# Antibody substitutions against a Bacteroidota phosphatase

The target was a protein-tyrosine-phosphatase from Bacteroidota.

Target sequence: MKESKIRLLFVCTINRMRSATAHTIFEEDNRFDVKSAGTSAHANNVLNDEMLKWADTIVVMEKSHRNFIQKNYREIYNSKKIICLYIKDEYDYMQPELIAILKERMDDILMKGLLS

Starting antibody Fv, numbered sequentially along each chain: VH: QVQLQQSDAELVKPGASVKISCKASGYTFTTNNLHWVKQKPEQGLEWIGYINLNSGYSKYNEKFKGKATLTADKSSSTAYMQLNSLTSEDSAVYFCKMTDGDYWGQGTTLTVSS VL: DIVMTQSQKFMSTSLGNRVSVTCKASQNVGKYVAWFQQKPGQSPKTLIYSASKRESGVPDRFTGSGSGTDFTLTINNVQSEDLAEYFCQQYAFLTVTFGGGTKLEIK

A model of the two together, with the target as the first chain:
């Protein structure tokens, strides 16, 4: 692999369903280095400033996750690309419908050149 | 099966410091976030913060910043909570708990008395 | 801070009855609520997480419900071993907060 990968950070609340599924399916893609986290103190990986600074693009699942970053990490919010996929917390880990929505919305973002 | 074993009860004087331990055993080490909770009679449960046993990253309830310091020894899978500048308000039972499941330590009673 | 309010501090019931313990959040916490049982002299036990999911080993007579701001723990067919204090907890954000507790007495 000659080119540096885009560093993606997927964020949801608990980091068990949506952001964990996104992590699993996109870490196999050679274009990306992937991390995932949650905004809750109970998340598998609890979101912190080191993860946010590491990311080239932060991909959140709901507006509330973007608002959380704005409230708690103002400098990151003002300087980093944050994209919301608008995927509700109603899917299980690796559920086929969740995988499909994640792929569709990420493909649309890539076609628009929004990941850089 | 996960087990959390806390250090013994402490009787200390105001102004002192104490360090409470919580040893984790019997789990797969895939998730290593461990929480600390304070319980006073009649005041219920208060969340102090958490620490990741692998990385040592911690997060505190604002109320306990400066009062509590969370540390971990990865090689022994042991978390520590140090409480500084003790007052009678610090007298409580302190529990450790893994984020997931029903894994609570047995509690450590701290009595701060002159 | 998110305040979790359990308006009933004490409840009394008889064996076999159904009781409901309520918890109100000061703002929307989604489904990110847990319930704990603490028997006298013991550590708390996790009963419910994600508002309605029972922890492993918890009898099915314990059920959780609610979303957003209003949550309920229901105990069906109350048994003598259910003598305990019950706490709700929100974990939707970086800070965790507990309700004040509800003590259940069996007569």
């Amino acid at each position: 692999m000659k080119e540096s990968k885009i560093r993606l950070l997927f964020v949801c609340t608990i980091n068990r369903m949506r952001s964990a599924t996104a992590h699993t399916i996109f870490e196999e893609d050679n274009r990306f280095d992937v991390k995932s986290a949650g905004t809750s103190a109970h998340a598998n990986n609890v979101l912190n400033d080191e993860m946010l600074k590491w990311a080239d693009t932060i991909v959140v699942m709901e507006k509330s996750h973007r608002n959380f970053i704005q409230k708690n990490y103002r400098e990151i919010y003002n300087s980093k690309k944050i994209i919301c996929l608008y995927i509700k917390d109603e899917y299980d880990y690796m559920q086929p419908e969740l995988i499909a929505i994640l792929k569709e919305r990420m493909d649309d973002i890539l076609m628009k050149g929004l990941l850089s | 099966q996960v087990q959390l074993q806390q250090s013994d009860a402490e009787l200390v004087k105001p102004g002192a410091s104490v360090k409470i331990s919580c040893k984790a055993s019997g789990y797969t080490f895939t998730t290593n976030n461990l929480h600390w909770v304070k319980q006073k009679p009649e005041q219920g449960l208060e969340w102090i913060g958490y620490i990741n046993l692998n990385s040592g990253y911690s997060k505190y309830n604002e109320k306990f910043k400066g009062k509590a310091t969370l540390t971990a020894d990865k090689s022994s899978s042991t978390a520590y909570m140090q409480l500084n500048s003790l007052t009678s308000e610090d007298s409580a039972v302190y529990f450790c708990k893994m984020t997931d499941g029903d894994y609570w330590g047995q509690g450590t009673t701290l009595t701060v008395s002159s | 801070d998110i305040v979790m309010t359990q308006s009933q501090k004490f409840m009394s019931t008889s064996l076999g009855n159904r009781v409901s313990v309520t918890c109100k959040a000061s703002q929307n916490v989604g489904k990110y609520v847990a319930w704990f049982q603490q028997k006298p002299g013991q550590s708390p036990k996790t009963l419910i997480y994600s508002a309605s999911k029972r922890e492993s080993g918890v009898p099915d007579r314990f059920t959780g419900s609610g979303s957003g701001t209003d949550f309920t723990l229901t105990i069906n067919n109350v048994q003598s071993e259910d003598l305990a204090e019950y706490f709700c907890q929100q974990y939707a954000f970086l800070t965790v907060t507990f309700g004040g507790g509800t003590k259940l007495e069996i007569k």

All structures and effects on binding were computed rather than measured, and reflect how a structure prediction model judged the interface.

## CDR-L1, CDR-L3 and CDR-H1

The first step made VL Y32W in CDR-L1. The starting design, which served as the reference, had no reliable placement on the target, so VL Tyr32 had no assignable partners. Computed binding went down. The larger aromatic ring left the placement unresolved, and no contacts explained the decline.

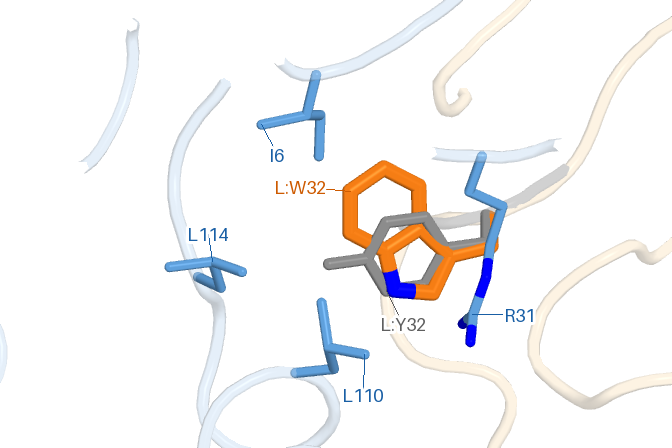
VL Y32W is shown with target Ile6, Arg31, Leu110 and Leu114, with the old side chain overlaid in gray, the new one in orange and target residues in blue. The close-ups each come from a single predicted structure, whose polar contacts are dashed; only those that persist from model to model count as bonds in the text.

The second step, VL A92I, put a branched side chain in place of a CDR-L3 alanine whose partners were likewise unknown. It was expected to hurt, and the binding mode remained uncertain.

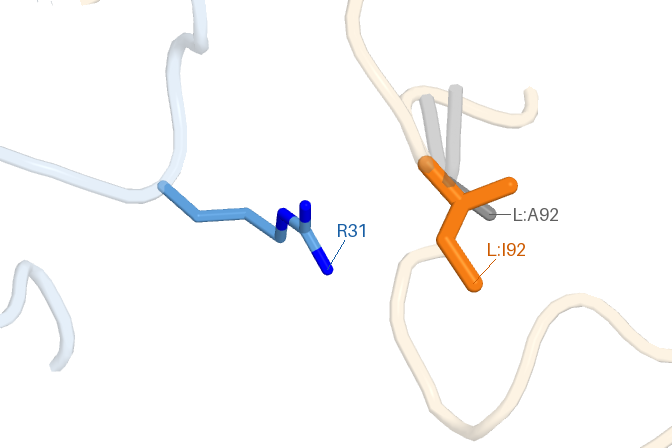
VL A92I is overlaid beside target Arg31.

The third step paired VH N33K in CDR-H1 with VL L94Y in CDR-L3, again without known contacts for the original residues. By the model, this variant was less likely to bind. It had no dependable pose, and the effects of the substitutions could not be separated.

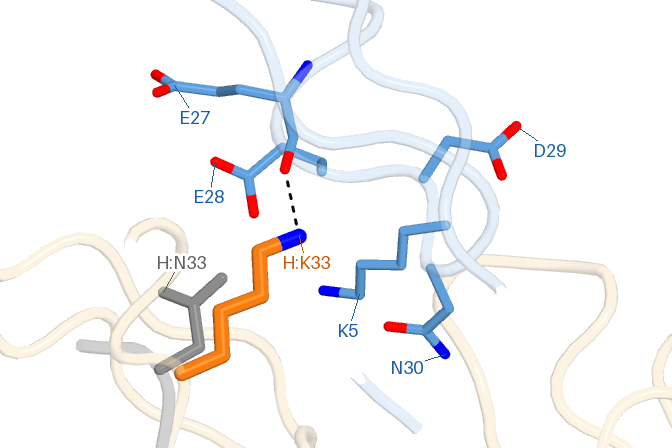
VH N33K is overlaid near target Lys5, Glu27, Glu28, Asp29 and Asn30.

In the fourth step, VH N33I alone replaced that polar asparagine with a hydrophobic residue. Computed binding fell, with no trustworthy structure to show why.

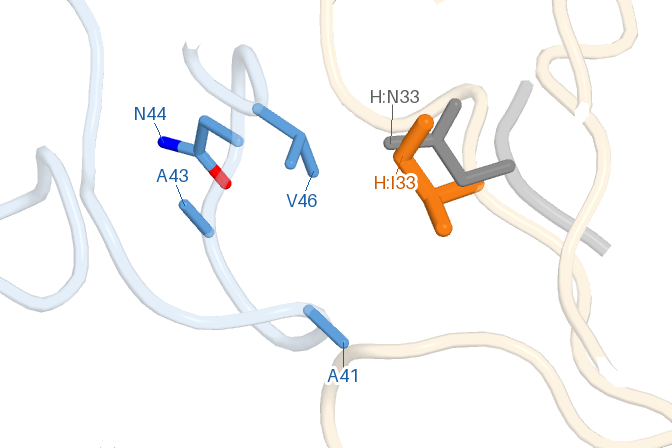
VH N33I appears with target Ala41, Ala43, Asn44 and Val46.

The fifth step, VH N33Q, kept the amide but lengthened the side chain by a methylene. This was expected to hurt, and the antibody's position stayed unsettled.

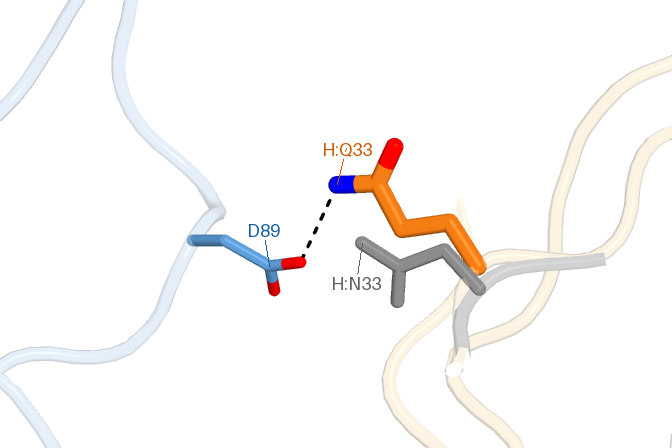
VH N33Q is overlaid near target Asp89.

The sixth step combined VL K31Y and VL Y32V, removing a positive charge and shifting the aromatic ring along CDR-L1, whose partners were still undefined. Computed binding dropped, and the uncertain pose offered no explanation.

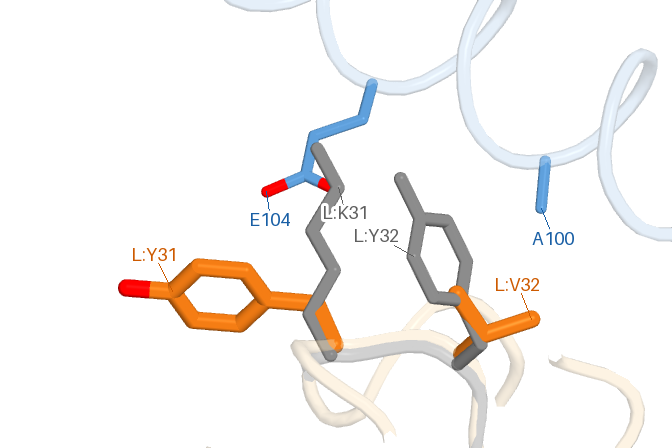
VL K31Y and Y32V are overlaid with target Ala100 and Glu104.

In the seventh step, VL Y91L exchanged a CDR-L3 tyrosine of unknown contacts for an aliphatic residue. The model rated the variant less likely to bind and could not place it reliably. The starting design remained the reference.

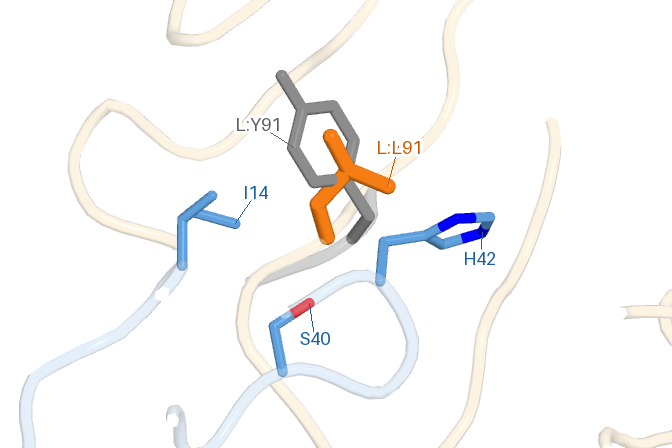
VL Y91L is shown with target Ile14, Ser40 and His42.

The eighth step, VL F93T, replaced a bulky CDR-L3 phenylalanine, also without assignable partners, with a small polar residue. Computed binding went up, and the variant became the reference. A credible pose emerged, in which the backbone of VL Thr93 hydrogen-bonded to the backbone of target Ala41. Since this bond did not involve the side chain, the benefit may have come from removing a ring that kept the main chains apart.

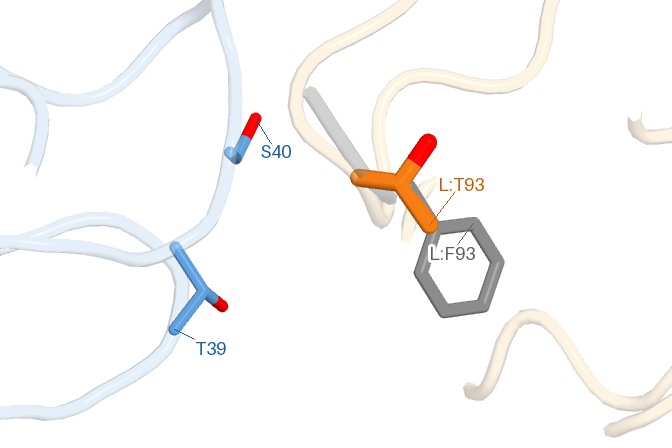
VL F93T is shown beside target Thr39 and Ser40.

## CDR-H2, CDR-H3 and the neighbouring VL loops

The ninth step combined VH Y50I in CDR-H2 with VL Y32K. VH Tyr50 had rested against target Val46, while VL Tyr32 had lain against target Thr13 and Ile14 and hydrogen-bonded to target Asp89. Computed binding went down sharply, and the pair was discarded. The pose was no longer reliable. Although lysine can pair with aspartate, it may have been a poor replacement for the ring's packing; the VH substitution could also have contributed.

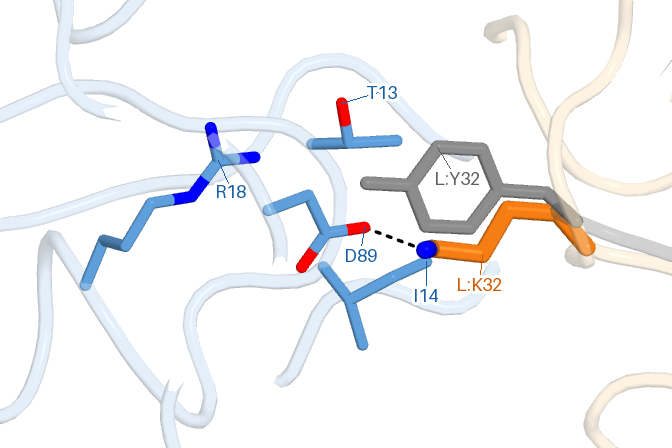
VL Y32K appears with target Thr13, Ile14, Arg18 and Asp89.

The tenth step introduced VH T99N in CDR-H3 and VL T93N. VH Thr99 had contacted target His42, and VL Thr93 had made the backbone bond to target Ala41. Computed binding was essentially unchanged, so the reference kept both threonines.

VH Asn99 retained its contact and added hydrogen bonds to the backbone of target His42 and Ala43. VL Asn93 preserved the main-chain bond and reached target Phe68. Elsewhere, VH Asn33 and VH His35 gained bonds to the backbone of target Asn44 and Ala41, respectively. The added bonds may only have repaid the cost of stripping water from polar groups.

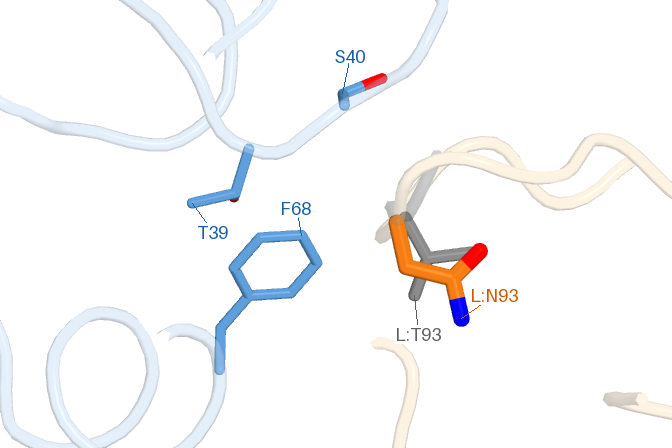
VL T93N is shown with target Thr39, Ser40 and Phe68.

The eleventh step, VH Y50F, removed the hydroxyl from the ring that lay against target Val46. The substitution was expected to help and was carried forward. VH Phe50 contacted target Ala41 as well as Val46, although VL Lys31 lost a hydrogen bond to the backbone of target Asp89. A wholly nonpolar ring probably suited these small hydrophobic partners, particularly as the hydroxyl had shown no bond to the target.

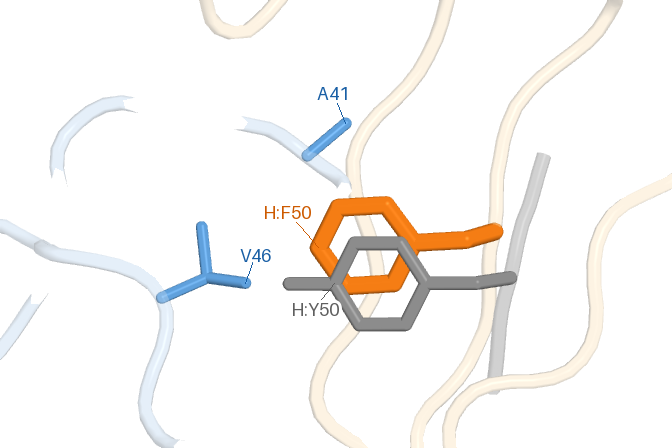
VH Y50F is shown beside target Ala41 and Val46.

## The VL loops and CDR-H1

The twelfth step joined VL Y32F with VL Y91V. VL Tyr32 had engaged target Thr13, Ile14 and Asp89, while VL Tyr91 had leaned on target Ile14 and His42 and bonded through its own backbone to target Ser40. By the model, the variant was far less likely to bind, and it was set aside. No dependable pose survived. Loss of the hydroxyl at VL position 32, loss of the ring at VL position 91, or both could have been responsible.

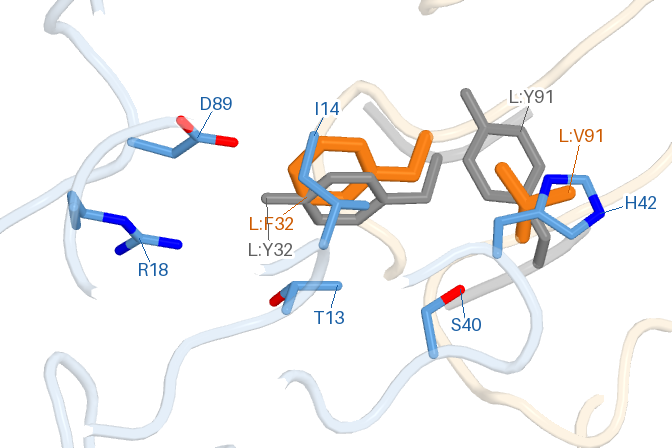
VL Y32F and Y91V are laid onto the earlier pose with target Thr13, Ile14, Arg18, Ser40, His42 and Asp89.

The thirteenth step made VL Y32V alone, removing the tyrosine that spanned target Thr13, Ile14 and Asp89. Computed binding fell steeply, leaving the reference in place. The placement again became uncertain, and here the loss could be traced to a single position. Valine presumably lacked both the reach to cover the patch and a hydrogen-bond donor for the aspartate.

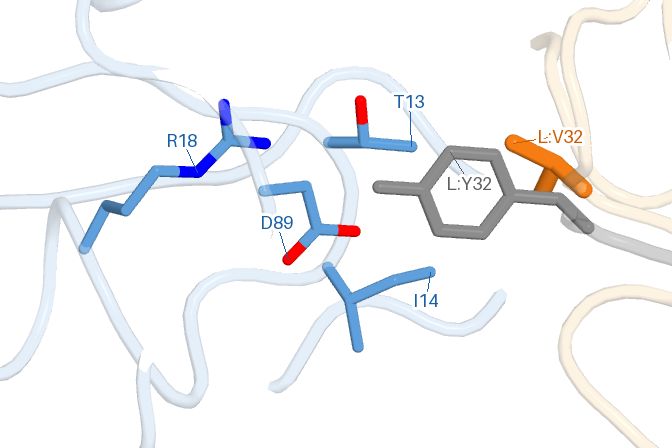
VL Y32V appears with target Thr13, Ile14, Arg18 and Asp89.

The fourteenth step combined VL A92H and VL L94D in CDR-L3. VL Ala92 had only grazed target Thr13, Thr39 and Ser40. VL Leu94 had contacted target Thr39 and Phe68 and shared a main-chain hydrogen bond with that threonine. Computed binding rose greatly, and both substitutions entered the reference.

VL His92 still made only glancing contact, now extending to target Ser64. VL Asp94 kept the main-chain bond and the contact with target Phe68 but no longer packed against target Thr39, while VL Thr93 gained contact with target Phe68. These modest changes did not readily explain so large a gain. The more polar loop may have settled better against the target, but neither substitution could be credited alone.

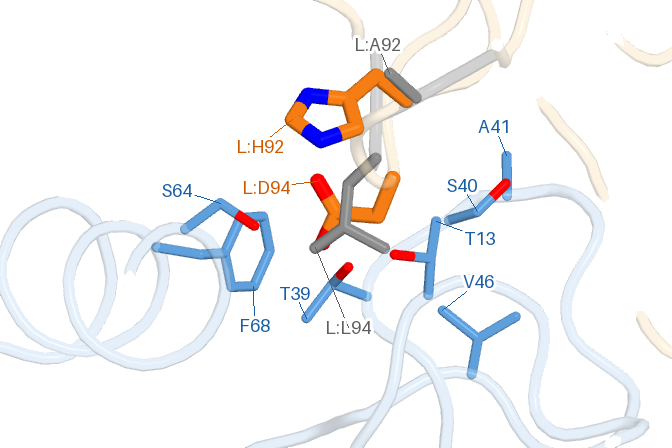
VL A92H and L94D are shown with target Thr13, Thr39, Ser40, Ala41, Val46, Ser64 and Phe68.

The fifteenth step repeated VH N33Q, now in a reference where VH Asn33 hydrogen-bonded to the backbone of target Ala41 and Ala43. Computed binding held about steady, and asparagine was retained. Glutamine made the same bonds, suggesting that either amide could serve in this pose. Its predicted penalty in the starting design therefore appeared to depend on the surrounding sequence.

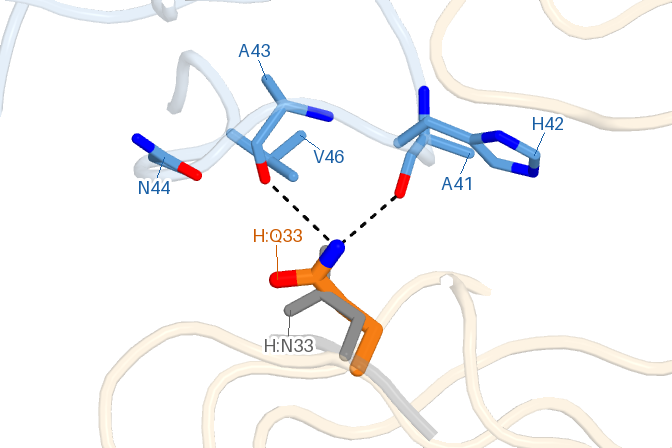
VH N33Q appears with target Ala41, His42, Ala43, Asn44 and Val46.

## The interface as a whole

The best design came from the fourteenth step and carried VH Y50F with VL A92H, F93T and L94D. It was predicted to be far more likely to bind than the starting antibody, although confidence in its interface was only moderate.

Final sequence: VH: QVQLQQSDAELVKPGASVKISCKASGYTFTTNNLHWVKQKPEQGLEWIGFINLNSGYSKYNEKFKGKATLTADKSSSTAYMQLNSLTSEDSAVYFCKMTDGDYWGQGTTLTVSS VL: DIVMTQSQKFMSTSLGNRVSVTCKASQNVGKYVAWFQQKPGQSPKTLIYSASKRESGVPDRFTGSGSGTDFTLTINNVQSEDLAEYFCQQYHTDTVTFGGGTKLEIK

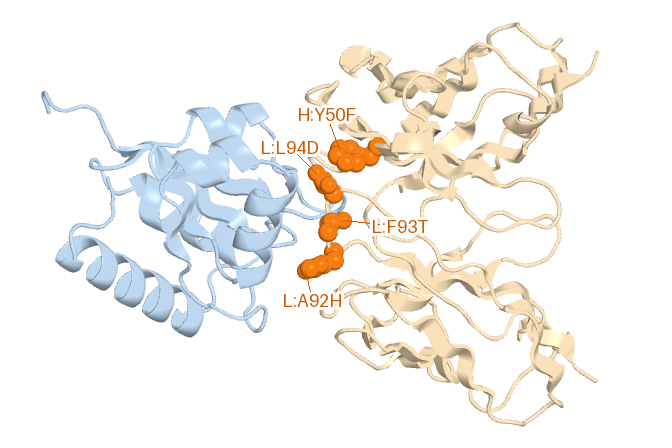
The final complex is shown with the target in pale blue, the binder in pale orange and the substituted side chains as orange spheres.

The predictions favored a binder that engaged the target loop from Thr39 to Val46, largely through its backbone. VL positions 91, 93 and 94 supplied main-chain hydrogen bonds, and an amide at VH position 33 bonded to target Ala41 and Ala43. In CDR-L3, the model preferred a small polar residue to phenylalanine at VL position 93, flanked by VL His92 and Asp94 as a pair.

Aromatic residues surrounded these bonds. VH Phe50 covered target Ala41 and Val46, supported by VH His35 and Tyr57, while VL Tyr91 and VH Thr99 met target His42. At VL position 32, tyrosine was favored, apparently for combining packing on target Thr13 and Ile14 with a bond to target Asp89. Modelled salt bridges joined VH Asp100 to target Arg16 and VL Lys31 to target Asp89, though neither was tested in isolation.

The predictions argued most clearly against replacing VL Tyr32, since every variant lacking it fared worse. Aliphatic residues at VL position 91 and VH position 50 were also disfavored, on weaker evidence from paired substitutions or uncertain poses. Adding hydrogen bonds to the target loop did not in itself raise computed binding.